Nanobody variants against an anti-sigma factor antagonist from Desulfomonile tiedjei

A phenylalanine on one of the target's helices sat at the center of this site, with all three CDRs of the starting nanobody gathered around it. The target was an anti-sigma factor antagonist from Desulfomonile tiedjei, or possibly one domain of that protein. All structures and binding outcomes here were computed, and none was measured.

Target: MDSKEESELMEVERMDGVTIVHADERLDASMAPKLKSLIKELAQEQGVKLVLNLQKTRLIDSSGCGELVAALKTVFKNHGDMKIANPTPQANALFQLTRLHRILDIHESLESAVKSFQ

Starting nanobody: QVQLQESGGGLVQAGGSLRLSCTTSGLISGIRTLSWFRQAPGEEREFVGAILRSLGVTDYADSVKGRFTISRDNAKNTFYLQMNSLKTEDTAVYYCAASRTTRASSGENIDYWGQGTQVTVSS

Numbering runs sequentially along each chain and follows no antibody scheme. The central phenylalanine was the target's F76, flanked by helical V69, L72, K73 and K77. Nearby lay the target's H79 and G80 in a loop, K49 and D81 in strands, and the stretch from R102 to D105. Every swap was made in the nanobody, on the best design so far, called the reference.

1. R32N changed a CDR1 arginine that formed a salt bridge with the target's D81. The variant's predicted grip on the target loosened sharply, and the starting design remained the reference. The complex could not be modelled reliably, so no new contacts could be assigned. Asparagine is short and neutral, and the starting interface may have depended on arginine's reach and charge.

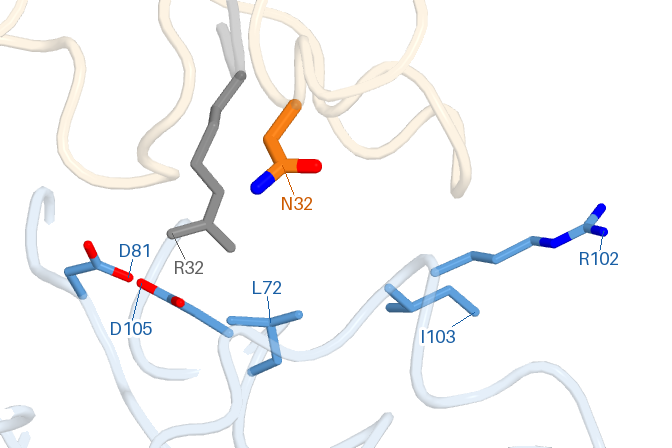
R32N is shown near the target's D81 and D105, with the old side chain gray, the new one orange and target residues blue. Only one of the repeated predictions is pictured each time, with dashes for its possible hydrogen bonds; the discussion ignores those that don't recur across predictions.

2. T58E/R103M combined swaps in CDR2 and CDR3. The backbone of T58 hydrogen-bonded to the target's K77, while R103 lay against the target's K49, G80 and D81, its positive charge close to that of K49. On the matter of this pair, predicted binding improved, and the variant became the reference. M103 kept the arginine's packing partners, whereas E58 only grazed the target's F76 and K77, and the nanobody's T33 left F76. Relief of repulsion from K49 was a plausible cause, although neither swap was tried alone.

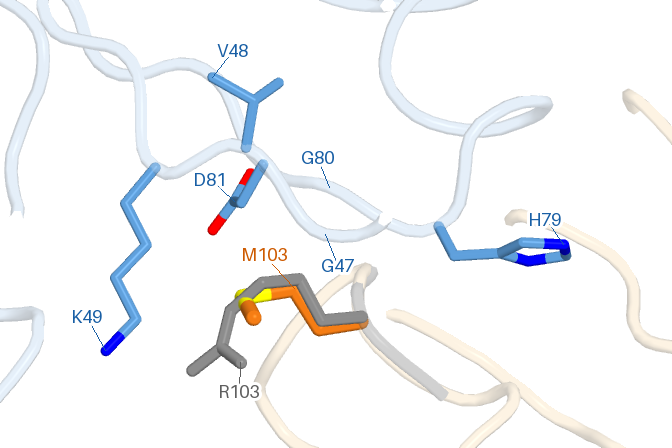
R103M is shown with the target's K49, G80 and D81.

3. V57T/T102Y altered a CDR2 valine that rested on the target's K73, F76 and K77, and a CDR3 threonine that touched F76 and hydrogen-bonded to D81 and the G80 backbone. The computed call was that binding was up, and both swaps were carried forward. T57 kept the valine's partners. Y102 lay against the target's L72 and D81, bonded to D81 through its own backbone, and reached the backbone of the target's I103 with another hydrogen bond. The nanobody's R32 shifted from D81 to D105, its T33 regained F76, and its L52 lost L72. The tyrosine's longer reach may have helped, but the gain belonged to the pair.

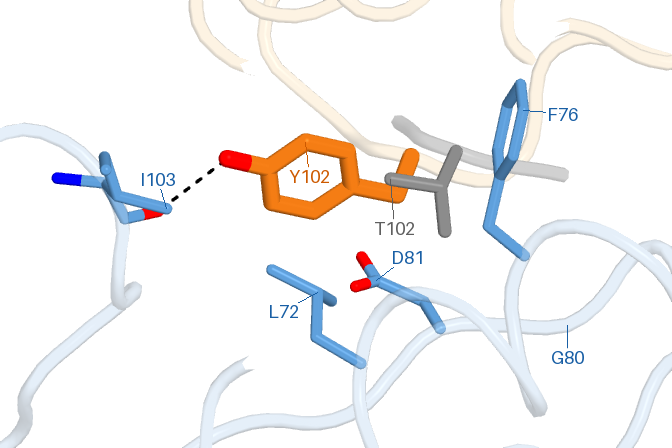
T102Y is shown with the target's L72, F76, D81 and I103.

4. S54L replaced a CDR2 serine that had only slight contact with the target's I103. Modelled binding after this swap was improved, making it the new reference. L54 settled against the target's R102 and I103, although the nanobody's D59 lost its contact with K77. Leucine probably covered nonpolar surface that serine had left open, on the isoleucine and along the arginine's hydrocarbon stem.

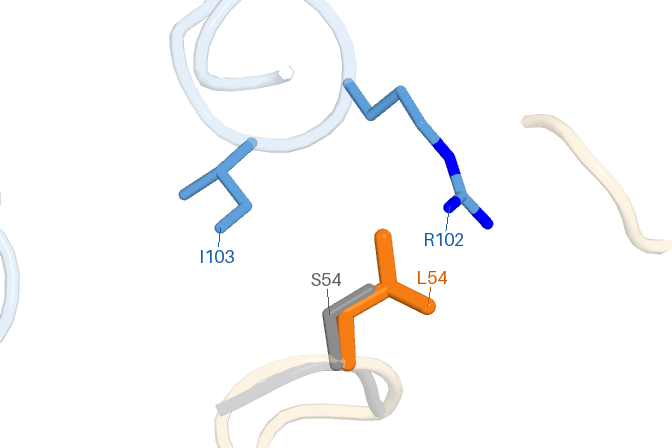
S54L is shown with the target's R102 and I103.

5. Y102F removed the hydroxyl from the CDR3 tyrosine, which contacted the target's L72 and D81 and hydrogen-bonded to D81 and the I103 backbone. Set against the reference, the variant was inferior in predicted binding and was dropped. F102 still lay against L72 and D81, but the hydrogen bonds were gone. Since the hydroxyl was the only chemical difference, it likely tethered the ring to the target's backbone and helped hold the loop in place.

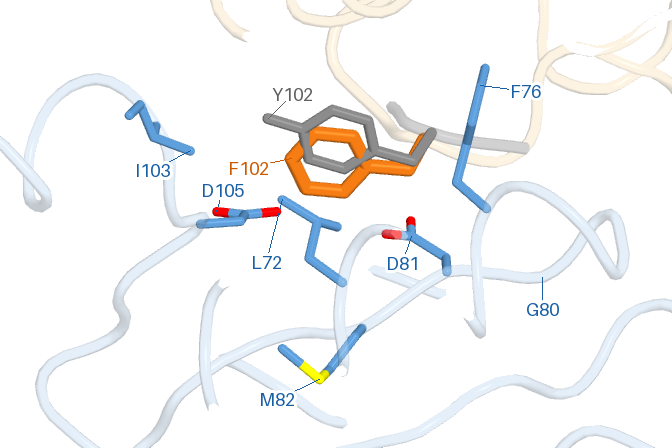
Y102F is shown with the target's L72, D81 and I103.

6. T101H changed a CDR3 threonine that just brushed the target's D81. The variant's expected grip loosened, so T101 was kept. H101 formed a hydrogen bond with the target's K83, and the backbone of the nanobody's E58 bonded to K77. These added contacts did not explain the loss. One possibility was that the branched threonine supported the loop shape needed by the neighboring Y102.

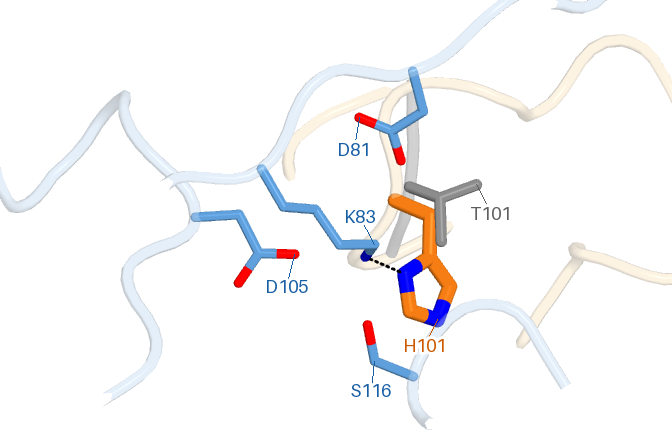
T101H is shown with the target's D81 and K83.

7. L54F/D59E enlarged two CDR2 residues. L54 lay against the target's R102 and I103, and D59 touched F76 and hydrogen-bonded to H79. Predicted binding suffered badly, and the reference stood. F54 kept the leucine's partners, E59 added packing and a bond to the backbone at H79, and the nanobody's Y102 gained contact with F76. Nothing in these contacts accounted for the drop. Either larger side chain might have strained the fit, and their effects could not be separated.

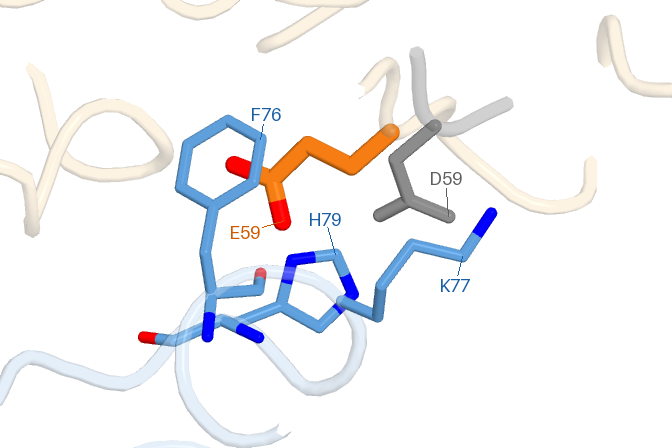
D59E is shown with the target's F76, K77 and H79.

8. A50L put a larger side chain at a CDR2 alanine that touched the target's F76. The call from the prediction was that binding was down, and the swap was discarded. L50 still met F76, but the nanobody's T33 lost F76, its L55 lost V69 and its S105 lost H79. New hydrogen bonds, from its R32 to the target's I103 and L104 backbone and from its T101 to D81, did not compensate. The space beside F76 was probably too tight for leucine, which displaced the surrounding loops.

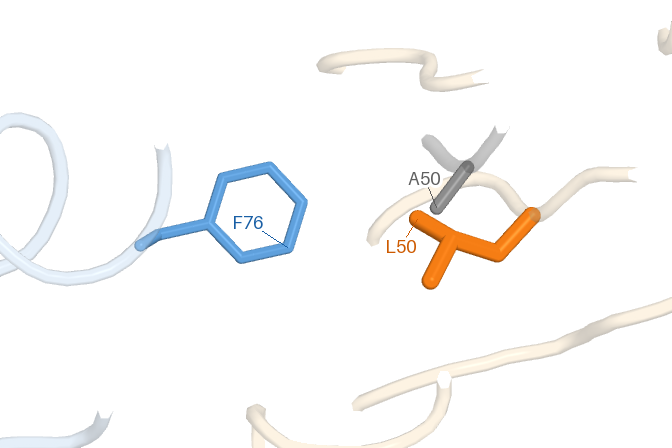
A50L is shown with the target's F76.

9. T57A/M103Y shrank a CDR2 threonine that contacted the target's K73, F76 and K77, and enlarged a CDR3 methionine then lying against G47, K49, G80 and D81. Computed binding afterward was greatly reduced, and neither swap was kept. A57 reached only F76, while Y103 touched K49, H79 and G80 but missed G47 and D81. The nanobody's T33 lost F76, and its R32 bonded to the target's I103 and L104 backbone. Lost cover over the helix lysines, a rigid ring in place of flexible methionine, or both could have been responsible.

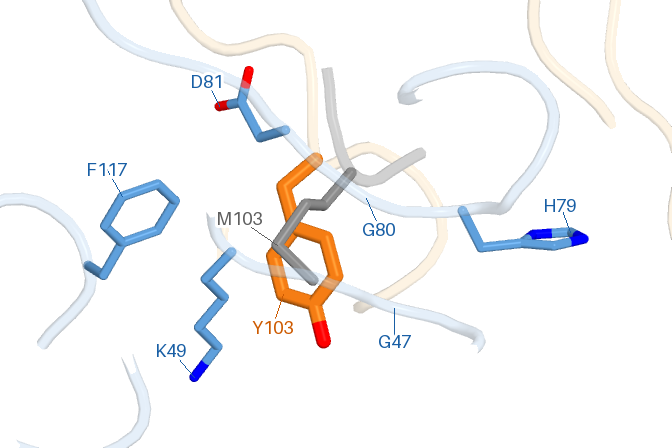
M103Y is shown with the target's G47, K49, H79, G80 and D81.

10. L55T changed a CDR2 leucine that spanned the target's V69, K73 and I103. Compared with the reference, the variant's predicted binding was far inferior, and L55 stayed. T55 retained K73 and I103 but fell short of V69, and no other contact changed. This largely nonpolar patch appeared to need leucine's length and hydrophobicity, both of which threonine reduced.

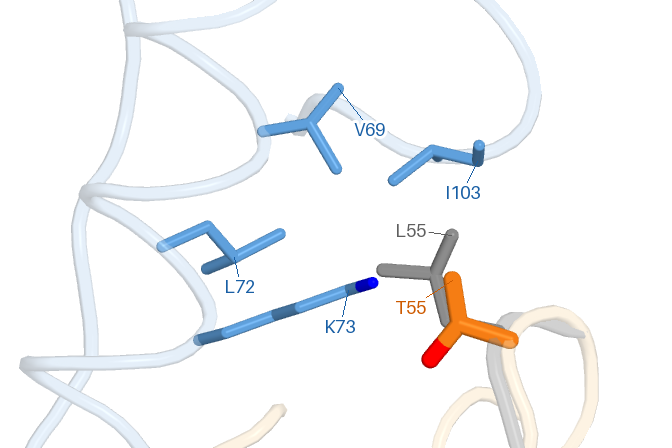
L55T is shown with the target's V69, L72, K73 and I103.

11. L52A/L54V trimmed two CDR2 leucines, the first touching the target's F76 and the second its R102 and I103. The modelled grip neither tightened nor loosened appreciably, and the reference was retained. A52 still met F76, while V54 kept only R102. Elsewhere the nanobody's L55 traded V69 for L72, its A50 left F76, its D59 regained K77 and its T101 bonded to D81. Repacking may have offset the lost bulk, or one swap may have masked the other.

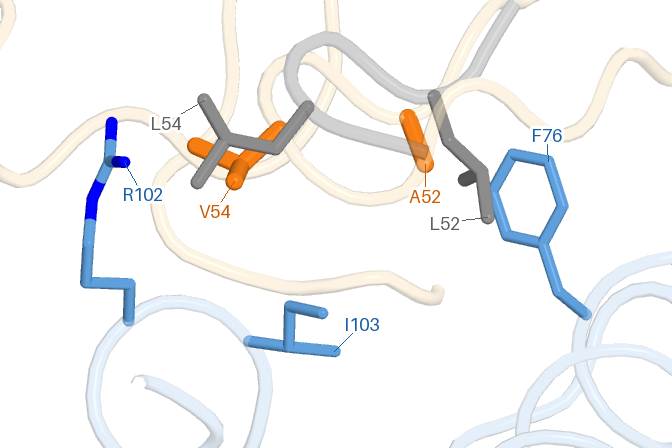
L52A and L54V are shown with the target's F76, R102 and I103.

12. L52I moved the branch point of the CDR2 leucine next to the target's F76. Here predicted binding improved, and the variant became the reference. I52 still touched F76, and the contact changes came around it: the nanobody's E58 backbone bonded to K77, its D59 rested against K77, and its Y102 met F76. Leucine and isoleucine are the same size, so shape probably mattered more than bulk, perhaps by letting the loops sit closer to the helix.

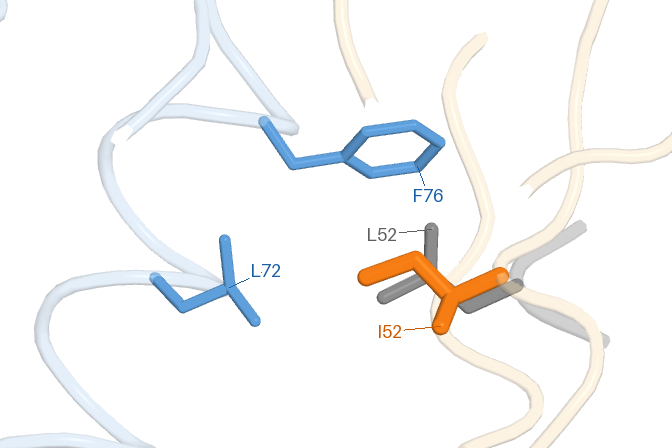
L52I is shown with the target's L72 and F76.

13. R32Y/Y102K changed CDR1 and CDR3 together. R32 by now formed a salt bridge with the target's D105, and Y102 contacted L72, F76 and D81 while hydrogen-bonding to D81 and the I103 backbone. The computed verdict was that binding was down, leaving the reference in place. Y32 touched D105 without a salt bridge and bonded to the target's L104 backbone. K102 kept the packing partners and the I103 bond but lost the D81 bond. The nanobody's I52 gained L72 and its M103 gained F117, while its F47, L54 and E58 lost their links to the target's H79, I103 and K77, respectively. Losing either the charge pair or the aromatic ring at 102 could have explained the decline.

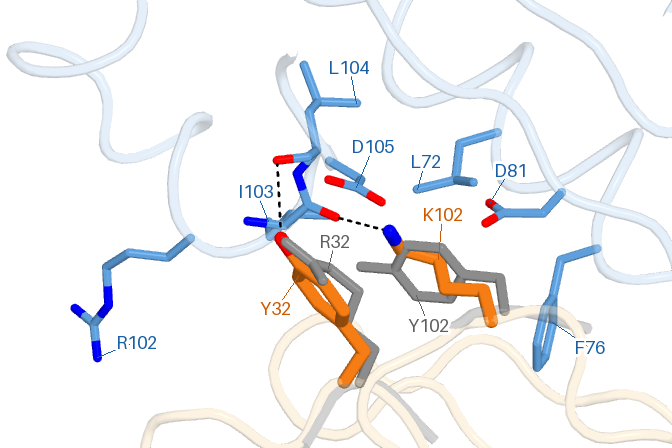
R32Y and Y102K are shown with the target's L72, F76, D81, I103, L104 and D105.

14. L55A/T101N replaced the CDR2 leucine spanning the target's V69, K73 and I103, along with the CDR3 threonine that grazed D81. Expected binding after these swaps was much reduced, and both were dropped. A55 made only faint contact with K73, N101 skimmed D81 and K83, and the nanobody's E58 lost its bond to K77. The result agreed with L55T in suggesting that this patch needed a long nonpolar side chain, though T101N may also have contributed.

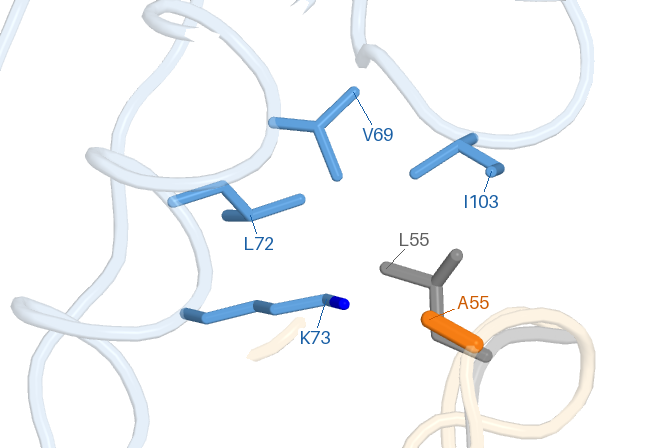
L55A is shown with the target's V69, L72, K73 and I103.

15. T101N/Y102I altered adjacent CDR3 residues: the threonine at the edge of the target's D81, and the tyrosine that contacted L72, F76 and D81 and bonded to D81 and the I103 backbone. Set beside the reference, the variant was predicted to bind far less well and was not kept. N101 bonded to the target's K83, while I102 preserved the tyrosine's contacts except the I103 bond. The nanobody's R32 exchanged its D105 salt bridge for bonds to the target's I103 and L104 backbone, its T33 left F76, and its E58 lost the K77 bond. The missing hydroxyl echoed Y102F, but the blame could not be assigned to one swap.

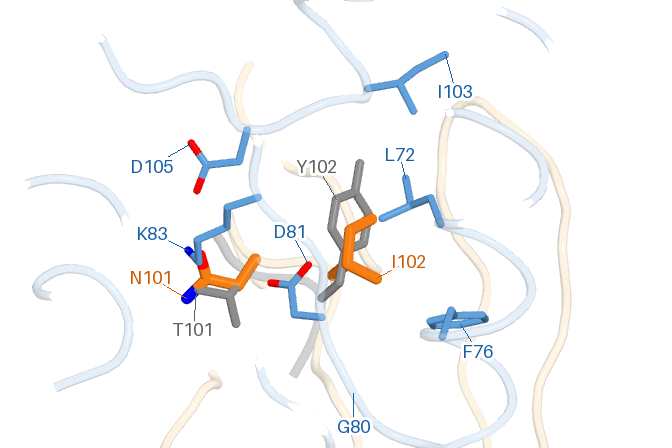
T101N and Y102I are shown with the target's L72, F76, D81, K83 and I103.

16. M103L/S105T changed the CDR3 methionine lying against the target's K49, G80 and D81, and the serine touching H79. The predicted grip was about the same, so the reference did not change. L103 kept the methionine's partners and added the target's F117, and T105 still met H79. The nanobody's T101 bonded to D81, while its framework residue F47 lost H79. Both swaps roughly preserved size and polarity, which probably explained why they were tolerated together.

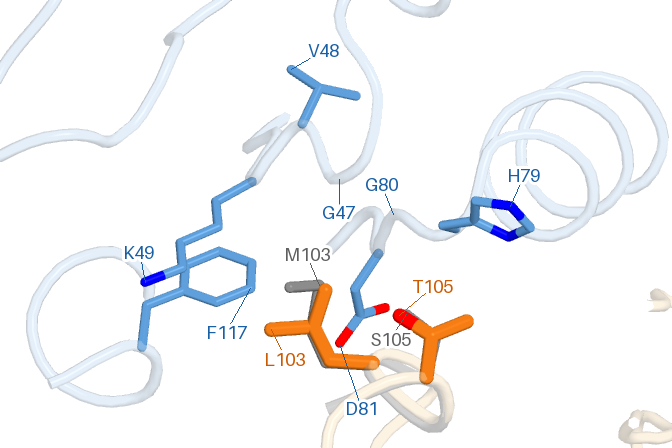
M103L and S105T are shown with the target's K49, H79, G80, D81 and F117.

The best design overall was variant 12, carrying L52I/S54L/V57T/T58E/T102Y/R103M. Its interface was modelled with confidence, and it was predicted to bind far better than the starting nanobody.

Final nanobody: QVQLQESGGGLVQAGGSLRLSCTTSGLISGIRTLSWFRQAPGEEREFVGAIIRLLGTEDYADSVKGRFTISRDNAKNTFYLQMNSLKTEDTAVYYCAASRTYMASSGENIDYWGQGTQVTVSS

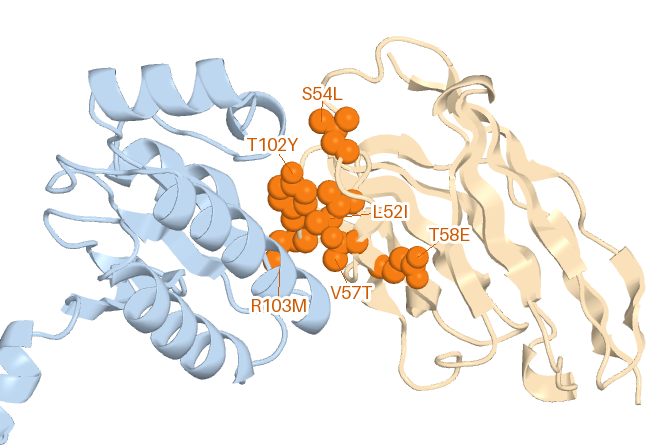
The final complex is shown with the target pale blue, the nanobody pale orange and the side chains that differ from the start as orange spheres.

The predictions favored a close fit around the target's F76, with the nanobody's small A50 and branched I52 joined by T33, T57 and D59. They favored leucine at nanobody position 55 to span the target's V69, K73 and I103, and a medium aliphatic residue at 54 against the target's R102 and I103. In CDR3, they preferred tyrosine at 102, combining packing with a hydrogen bond to the target's I103 backbone, and a neutral methionine or leucine at 103 beside the target's K49. Arginine was preferred at 32, within reach of the target's D81 or D105.

The single swaps that lowered predicted binding argued against bulk at nanobody position 50, shortening at 55, asparagine at 32, histidine at 101 and removal of the hydroxyl at 102. Aromatics at 54 or 103, alanine at 57 and glutamate at 59 were also suspect, though each was tried only alongside another swap. Extra hydrogen bonds at the edge of the site did not by themselves bring better predicted binding.